The starting design was a 65-residue minibinder whose two helices, joined by a loop, lay across the β-strands of a DUF4440 domain-containing protein from Trichinellida.

Target sequence: MSNIETELRARNAQMAKAVREGNATAVANIYAEDCHFMPHSMQPTVGRKAVEAYMKQDFNEGVKMATVQSDEVHAMGDFAFQRGTYKLDGNRGPETGAYVYIWKKIGAEWYIYIDCFNVIQQASG

Starting binder sequence: MSREERREEMEEFIERIREALEQEIESQAENGEDAEDFEEAADEALDLLEELFEEEFERELEEEE

Predicted structure:
Amino acid sequence: MSNIETELRARNAQMAKAVREGNATAVANIYAEDCHFMPHSMQPTVGRKAVEAYMKQDFNEGVKMATVQSDEVHAMGDFAFQRGTYKLDGNRGPETGAYVYIWKKIGAEWYIYIDCFNVIQQASG
Amino acid sequence: MSREERREEMEEFIERIREALEQEIESQAENGEDAEDFEEAADEALDLLEELFEEEFERELEEEE
């Protein structure tokens, strides 16, 4: 049996690499084409393109790395729930927050279908 | 797996997620953060998931015919 935590960890690593490279398209490709994207204090949007645009803005504002700590994972068939904390870092200093991902397995790969997060500590500058 | 077992599995998954979100909201409050924004986003995420599961269940019923 595949280990859901191992599979999701690989996807999280791919996202972290894309952030270090400043590659908004690669970040967005971790998300499902019809994903629901719900960033802190913003109206929810649908679609991989909304994620790409958000990440481009983050990179323009100086974000250089992202790390994800996974606190809890549950799987049900082709869906998985992942919850934890994140840290963004870069030219503005660190930001930390909490997130929830609902993953959907499409074909052989897991994609983020719902992404909800909020900022706990904003970057200072 | 039967339809009833699948519905129960979906409901248990949603309930487990609800419990996890409630624990995270409590944790943020313990750290002195305003958890209101996260609570609002979490409620919306749960609503979306419930709608998704209801649509999947309804689609399965239509396919029986």

All structures and outcomes described here were computed from models of the interface rather than measured. On binder helix 1, F13 nestled among the target's H74, M76, F79, A80 and F81, while R16 formed a salt bridge with target E72. On helix 2, A45, L48, L49, L52 and F53 covered a largely hydrophobic target surface that included H36, M38, F79, I102, Y113 and I114. Each round mutated the best design so far, termed the reference, and was compared with it.

## Round 1: L21Y

L21Y left predicted affinity about the same. The tyrosine rested on target V100 from helix 1, as leucine had, and binder L49 gained contact with target I114. The site appeared to tolerate a ring without rewarding it, and leucine was retained.

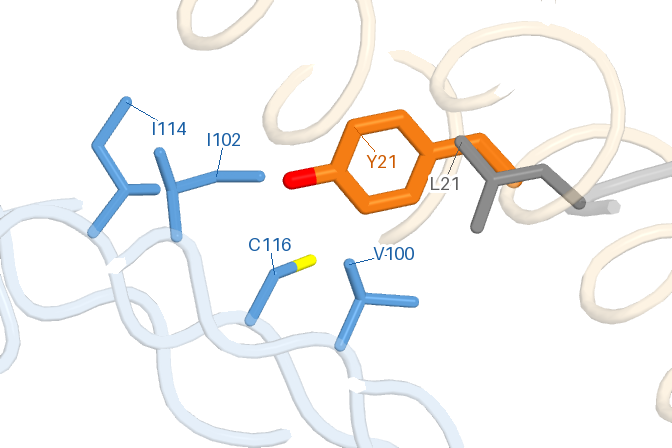
L21Y, with the old side chain in gray, the new one in orange, and target V100, I102, I114 and C116 in blue. In every panel, a dashed line is a polar contact in that particular model; some don't hold up in repeat predictions, and the text doesn't count them.

## Round 2: E44M+L49Y

Predicted affinity decreased with E44M+L49Y, and this helix 2 pair was discarded. In the reference, binder E44 had only grazed target P44, whereas L49 lay against target I102. The mutant could not be placed reliably, so crowding by the larger, more polar tyrosine remained a conjecture.

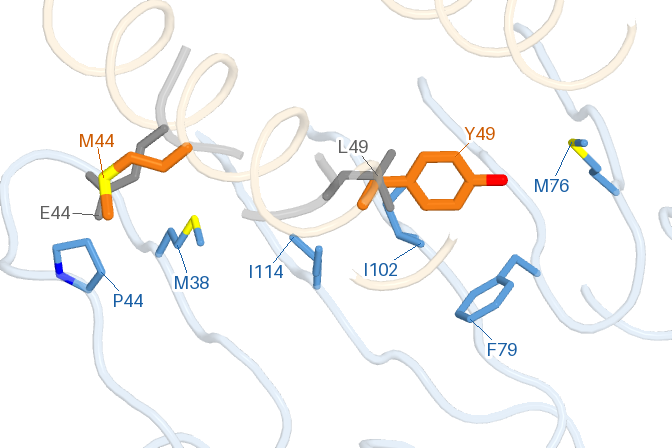
E44M+L49Y with target M38, P44, I102 and I114.

## Round 3: F13V

F13V was expected to reduce affinity and was not kept. Phenylalanine had reached from helix 1 across target H74, M76, F79, A80 and F81. No dependable binding mode emerged for the mutant, but a short, branched valine probably could not cover so broad a patch.

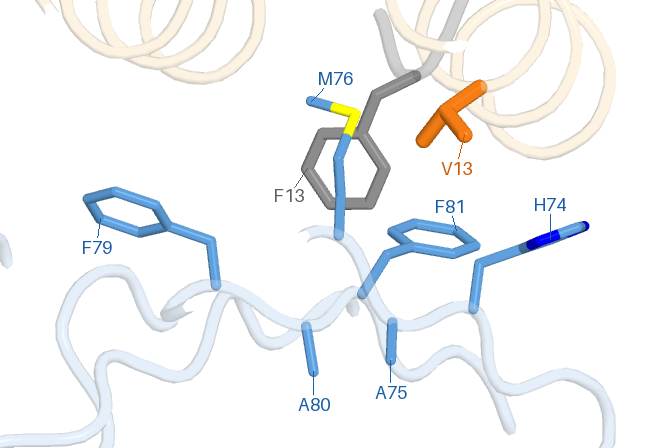
F13V among target H74, M76, F79 and F81.

## Round 4: L48I

L48I increased predicted affinity and entered the reference. This helix 2 residue kept its contact with target H36 and now also met target I114. Since leucine and isoleucine are equal in size, the benefit plausibly came from a branching pattern better matched to the surface.

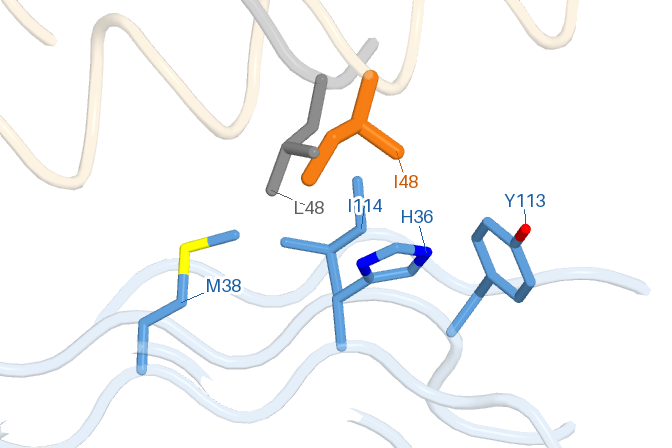
L48I beside target H36, M38, Y113 and I114.

## Round 5: F13Y+A20Q

A large decrease in predicted affinity followed F13Y+A20Q, which was rejected. Binder F13 had occupied the patch between target H74 and F81, and A20 had sat against that same F81. The mutant's placement was uncertain. Both mutations added bulk and polarity where helix 1 approached hydrophobic groups, so either could have been responsible.

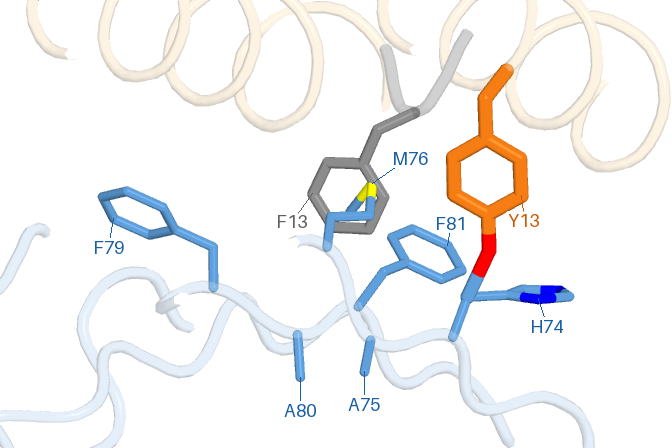
F13Y with target H74, A75, M76, F79, A80 and F81.

## Round 6: Q28L+A45V

Q28L+A45V made little difference to predicted affinity, and the reference stood. Binder residue 28 exchanged a hydrogen bond to target N118 for nonpolar contact with I120. On helix 2, valine extended alanine's contact with target M38 to I114 and C116, while binder F38 lost touch with C116. These gains and losses may have cancelled.

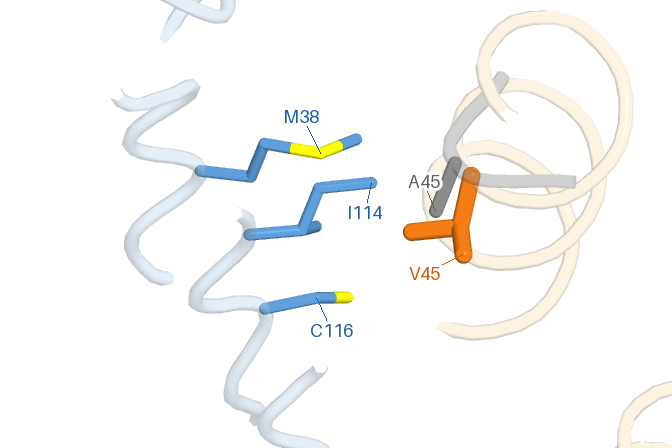
A45V facing target M38, I114 and C116.

## Round 7: Q23K+A41R

Q23K+A41R was expected to enhance affinity, and both mutations were carried forward. Binder residue 23 had no persistent target contact before or after. On helix 2, A41 had touched only target M38, but arginine also reached C116 and hydrogen-bonded to N118 and the backbone of M38 and F117. Binder D37 gained a hydrogen bond to the backbone of target S41. Arginine's length and hydrogen-bond donors offered the likelier explanation, although it was not tested alone.

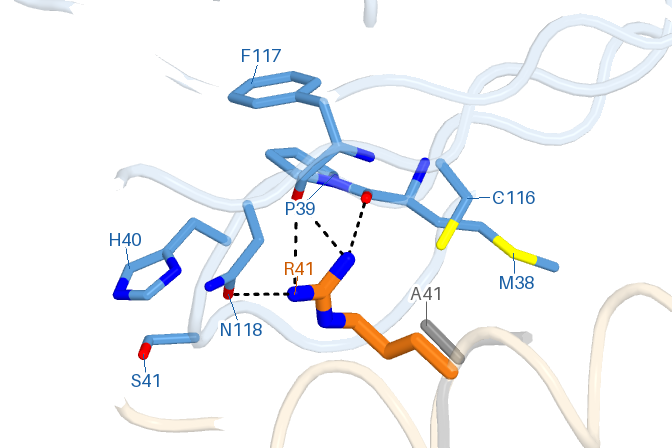
A41R with target M38, C116, F117 and N118.

## Round 8: E9P+F53W

With E9P+F53W, predicted affinity fell, and neither mutation was kept. Proline preserved the contact with target M76 but may have strained helix 1, since it lacks a backbone amide hydrogen. On helix 2, tryptophan retained target F79 and lost M76. A new salt bridge between binder E56 and target K104 evidently did not compensate.

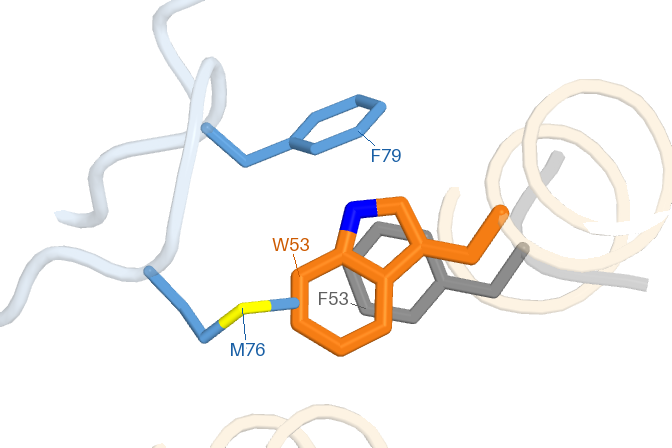
F53W next to target M76 and F79.

## Round 9: R16I+I17V

R16I+I17V raised predicted affinity and became the reference. On helix 1, I16 still leaned on target H74, without arginine's hydrogen bond, and V17 maintained the contact with target F81. Binder D37 also settled against target S41. The contacts did not clearly explain the gain, though smaller side chains may have let the helix seat more comfortably.

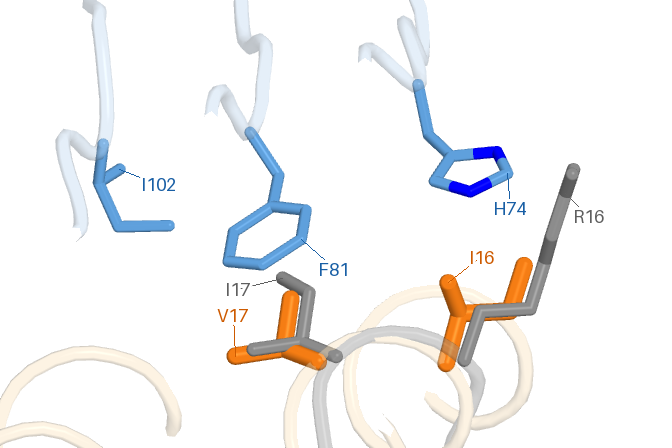
R16I+I17V with target H74, F81 and I102.

## Round 10: R6Y+V17W

Predicted affinity dropped sharply with R6Y+V17W, so the reference was unchanged. Binder residue 6 merely shifted a glancing contact from target M76 to F79. Tryptophan spread beyond target F81 to V100 and I102, while binder F13 gained target I102, E24 gained target A98, and D37 lost its packing against target S41. Despite the wider contact, the bulky indole may have disturbed the fit of helix 1.

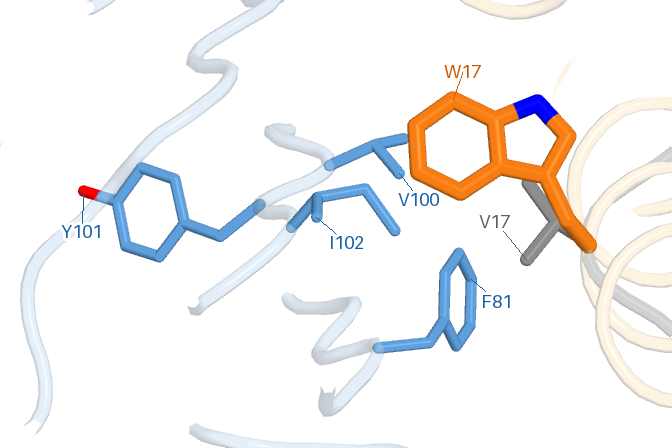
V17W among target F81, V100, Y101 and I102.

## Round 11: I16H+L52M

I16H+L52M lowered predicted affinity and was set aside. Histidine still met target H74, and methionine still lay against target F79 and Y113, although binder D37 no longer rested on target S41. With the partners of both mutated residues unchanged, the cause was unclear.

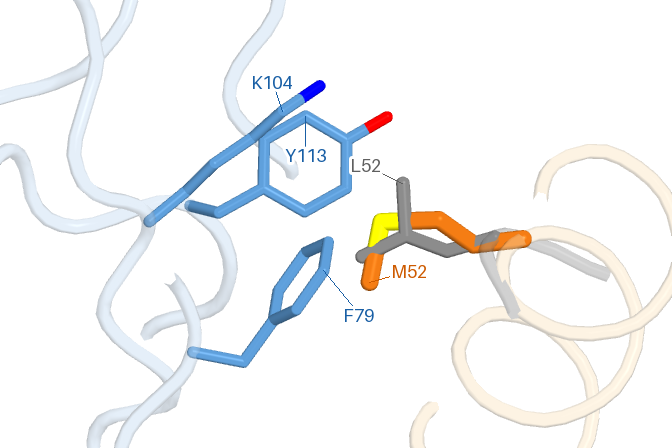
L52M beside target F79, K104 and Y113.

## Round 12: A20G+A45V

Predicted affinity increased with A20G+A45V, and the pair was adopted. Glycine gave up alanine's contact with target F81 and formed a backbone hydrogen bond to target R83. Valine again reached past target M38 to I114 and C116. Binder K23 formed a salt bridge with target E72 but approached the similarly charged R83, and binder E24 met target A98. Binder D37 and F38 lost contacts with target S41 and C116, respectively.

Valine seemed suited to its hydrophobic surroundings, yet it had brought no net gain alongside Q28L, so the accompanying mutation or the changed background presumably mattered.

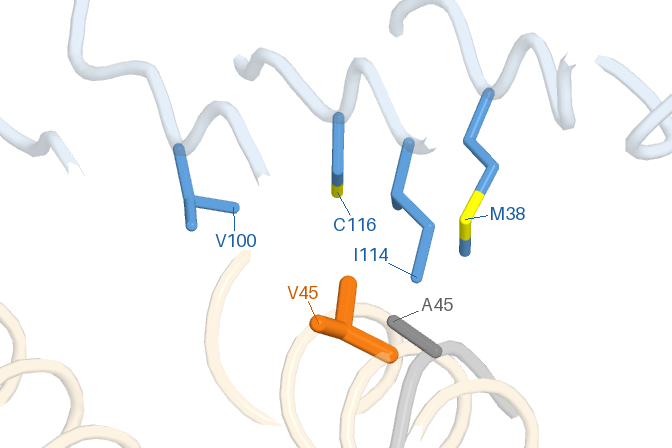
A45V with target M38, V100, I114 and C116.

## Round 13: E9F+V17I

E9F+V17I was expected to reduce affinity greatly and was dropped. Phenylalanine touched target M76 as glutamate had. Isoleucine kept target F81 but lost I102, which V17 reached in this reference, and binder L49 gained target I114. The result agreed with a preference for valine suggested by rounds 9 and 10, although E9F could also have caused the loss.

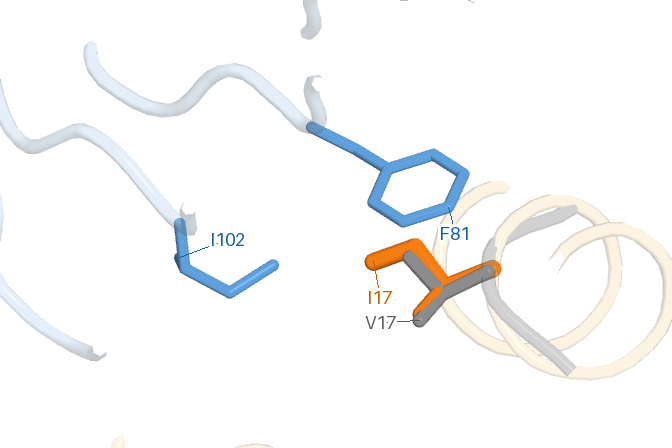
V17I near target F81 and I102.

## Round 14: Q28I+D37Q

Q28I+D37Q improved predicted affinity and gave a new reference. Binder Q28 had only skimmed target A98 and I120, whereas isoleucine settled against both and against N118. Binder residue 37 stayed marginal, near target H40 and N118. Binder E24, N31 and F38 gained packing against target R83, I120 and C116, respectively, while the binder's G20 hydrogen bond and K23 salt bridge disappeared. Closer packing toward the end of helix 1 may have outweighed those polar losses.

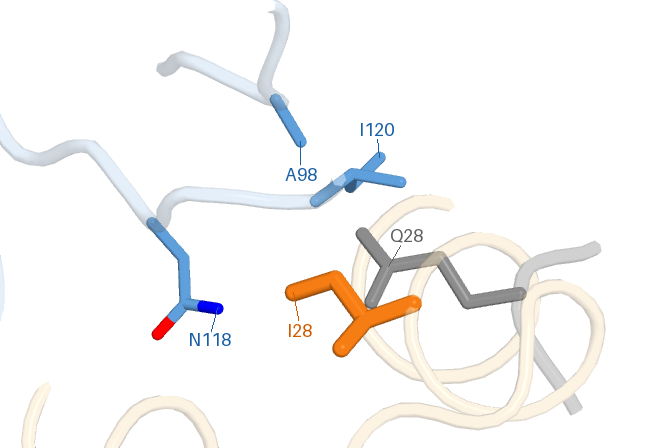
Q28I with target A98, N118 and I120.

## Round 15: E24V+E33L

Predicted affinity was essentially unchanged by E24V+E33L, which was not adopted. Valine stayed against target R83 but gave up the salt bridge to it, the contact with A98 and a likely repulsion from D71. In the binder loop, residue 33 left target I120 for V119 and Q122, and its backbone hydrogen-bonded to N118 and V119. Binder K23 and D34 engaged target E72 and H40, respectively, but I28 and N31 lost target I120, suggesting an even trade.

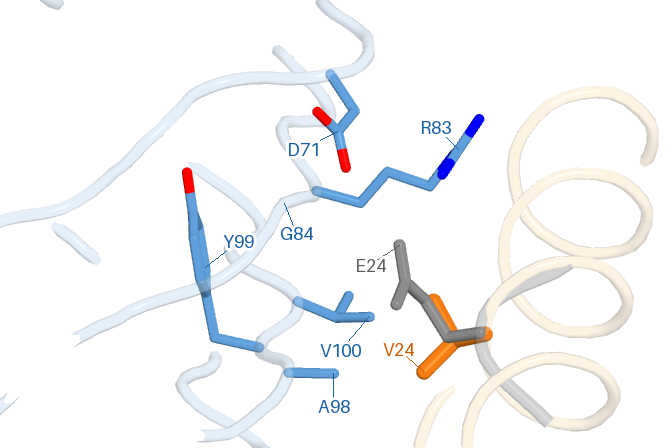
E24V among target D71, R83, G84 and A98.

## Round 16: R41N+L52V

R41N+L52V had no clear effect on predicted affinity, leaving the reference in place. Asparagine preserved contact with target M38 and P44 and a hydrogen bond to the M42 backbone, but lost arginine's links to C116 and P39. Valine still met target F79 and Y113. New contacts elsewhere, including a hydrogen bond from binder Q37 to target Q43, may have helped offset the shortening of both side chains.

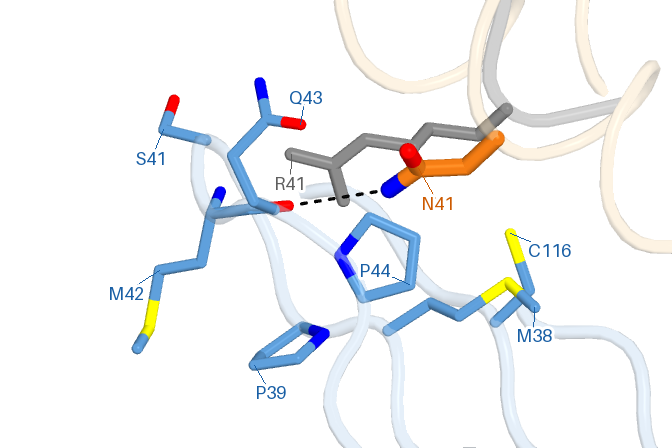
R41N with target M38, P39, M42, P44 and C116.

## Round 17: I16R+L21M

I16R+L21M was expected neither to enhance nor to reduce affinity appreciably, and was not retained. Arginine restored the hydrogen bond to target H74, and methionine took leucine's place on target V100. Arginine's return at no net cost hinted that I17V had mattered more in round 9.

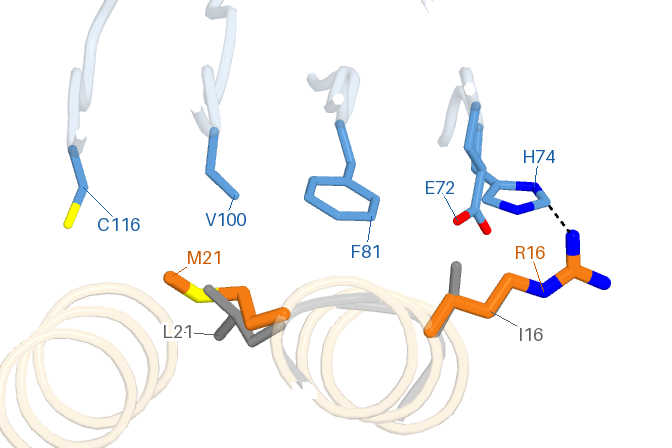
I16R+L21M with target E72, H74, F81 and V100.

## Round 18: E33L

E33L alone left predicted affinity about level, so glutamate stayed. Leucine again traded target I120 for V119 and Q122, with backbone hydrogen bonds to N118 and V119. Binder D34 engaged target H40, while I28 and N31 parted from target I120. The mutation thus reproduced the loop rearrangement of round 15, apparently exchanging one set of contacts for an equivalent one.

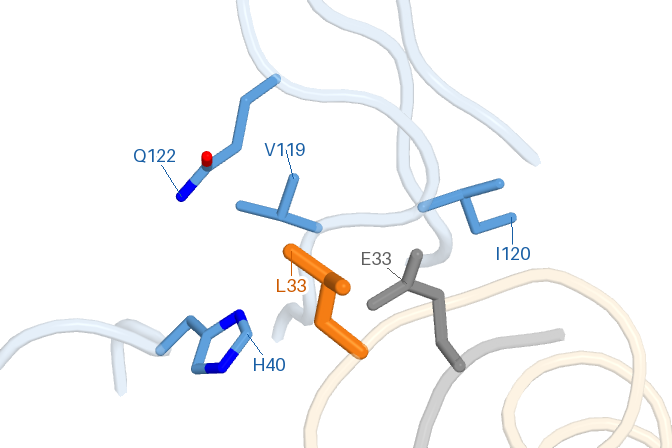
E33L beside target H40, V119, I120 and Q122.

## The resulting design and the target's preferences

The best design overall came from round 14 and carried R16I+I17V+A20G+Q23K+Q28I+D37Q+A41R+A45V+L48I. Its predicted affinity was far higher than that of the starting design, and its interface was modelled with confidence.

Final binder sequence: MSREERREEMEEFIEIVREGLEKEIESIAENGEDAEQFEERADEVLDILEELFEEEFERELEEEE

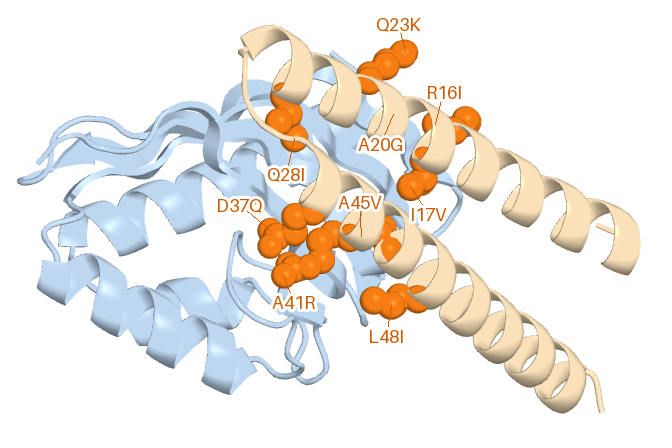
The final complex, with the target in pale blue, the binder in pale orange, and side chains that differ from the start as orange spheres.

The predictions favored a closely fitted hydrophobic face across the target's strands. On binder helix 1, this meant phenylalanine at 13 for the patch around target M76, F79 and F81, a compact valine at 17 against target F81 and I102, a very small residue at 20, and isoleucine at 28 against target A98, N118 and I120. On helix 2, they favored valine at 45 and isoleucine at 48 around target I114, supported by binder L49, L52 and F53. Position 41 suited a polar side chain, arginine or asparagine, able to hydrogen-bond to the target backbone. Only L48I was shown to help on its own, as the other gains came in pairs.

Binder positions 21 and 33 accepted alternatives without evident benefit. The predictions disfavored shrinking F13 to valine and, on the evidence of paired mutations, adding polarity at 13 or 20, enlarging 17, placing bulkier aromatics at 49 or 53, or putting proline or phenylalanine at 9. Across this surface, a side chain's fit appeared to matter more than how many target residues it reached.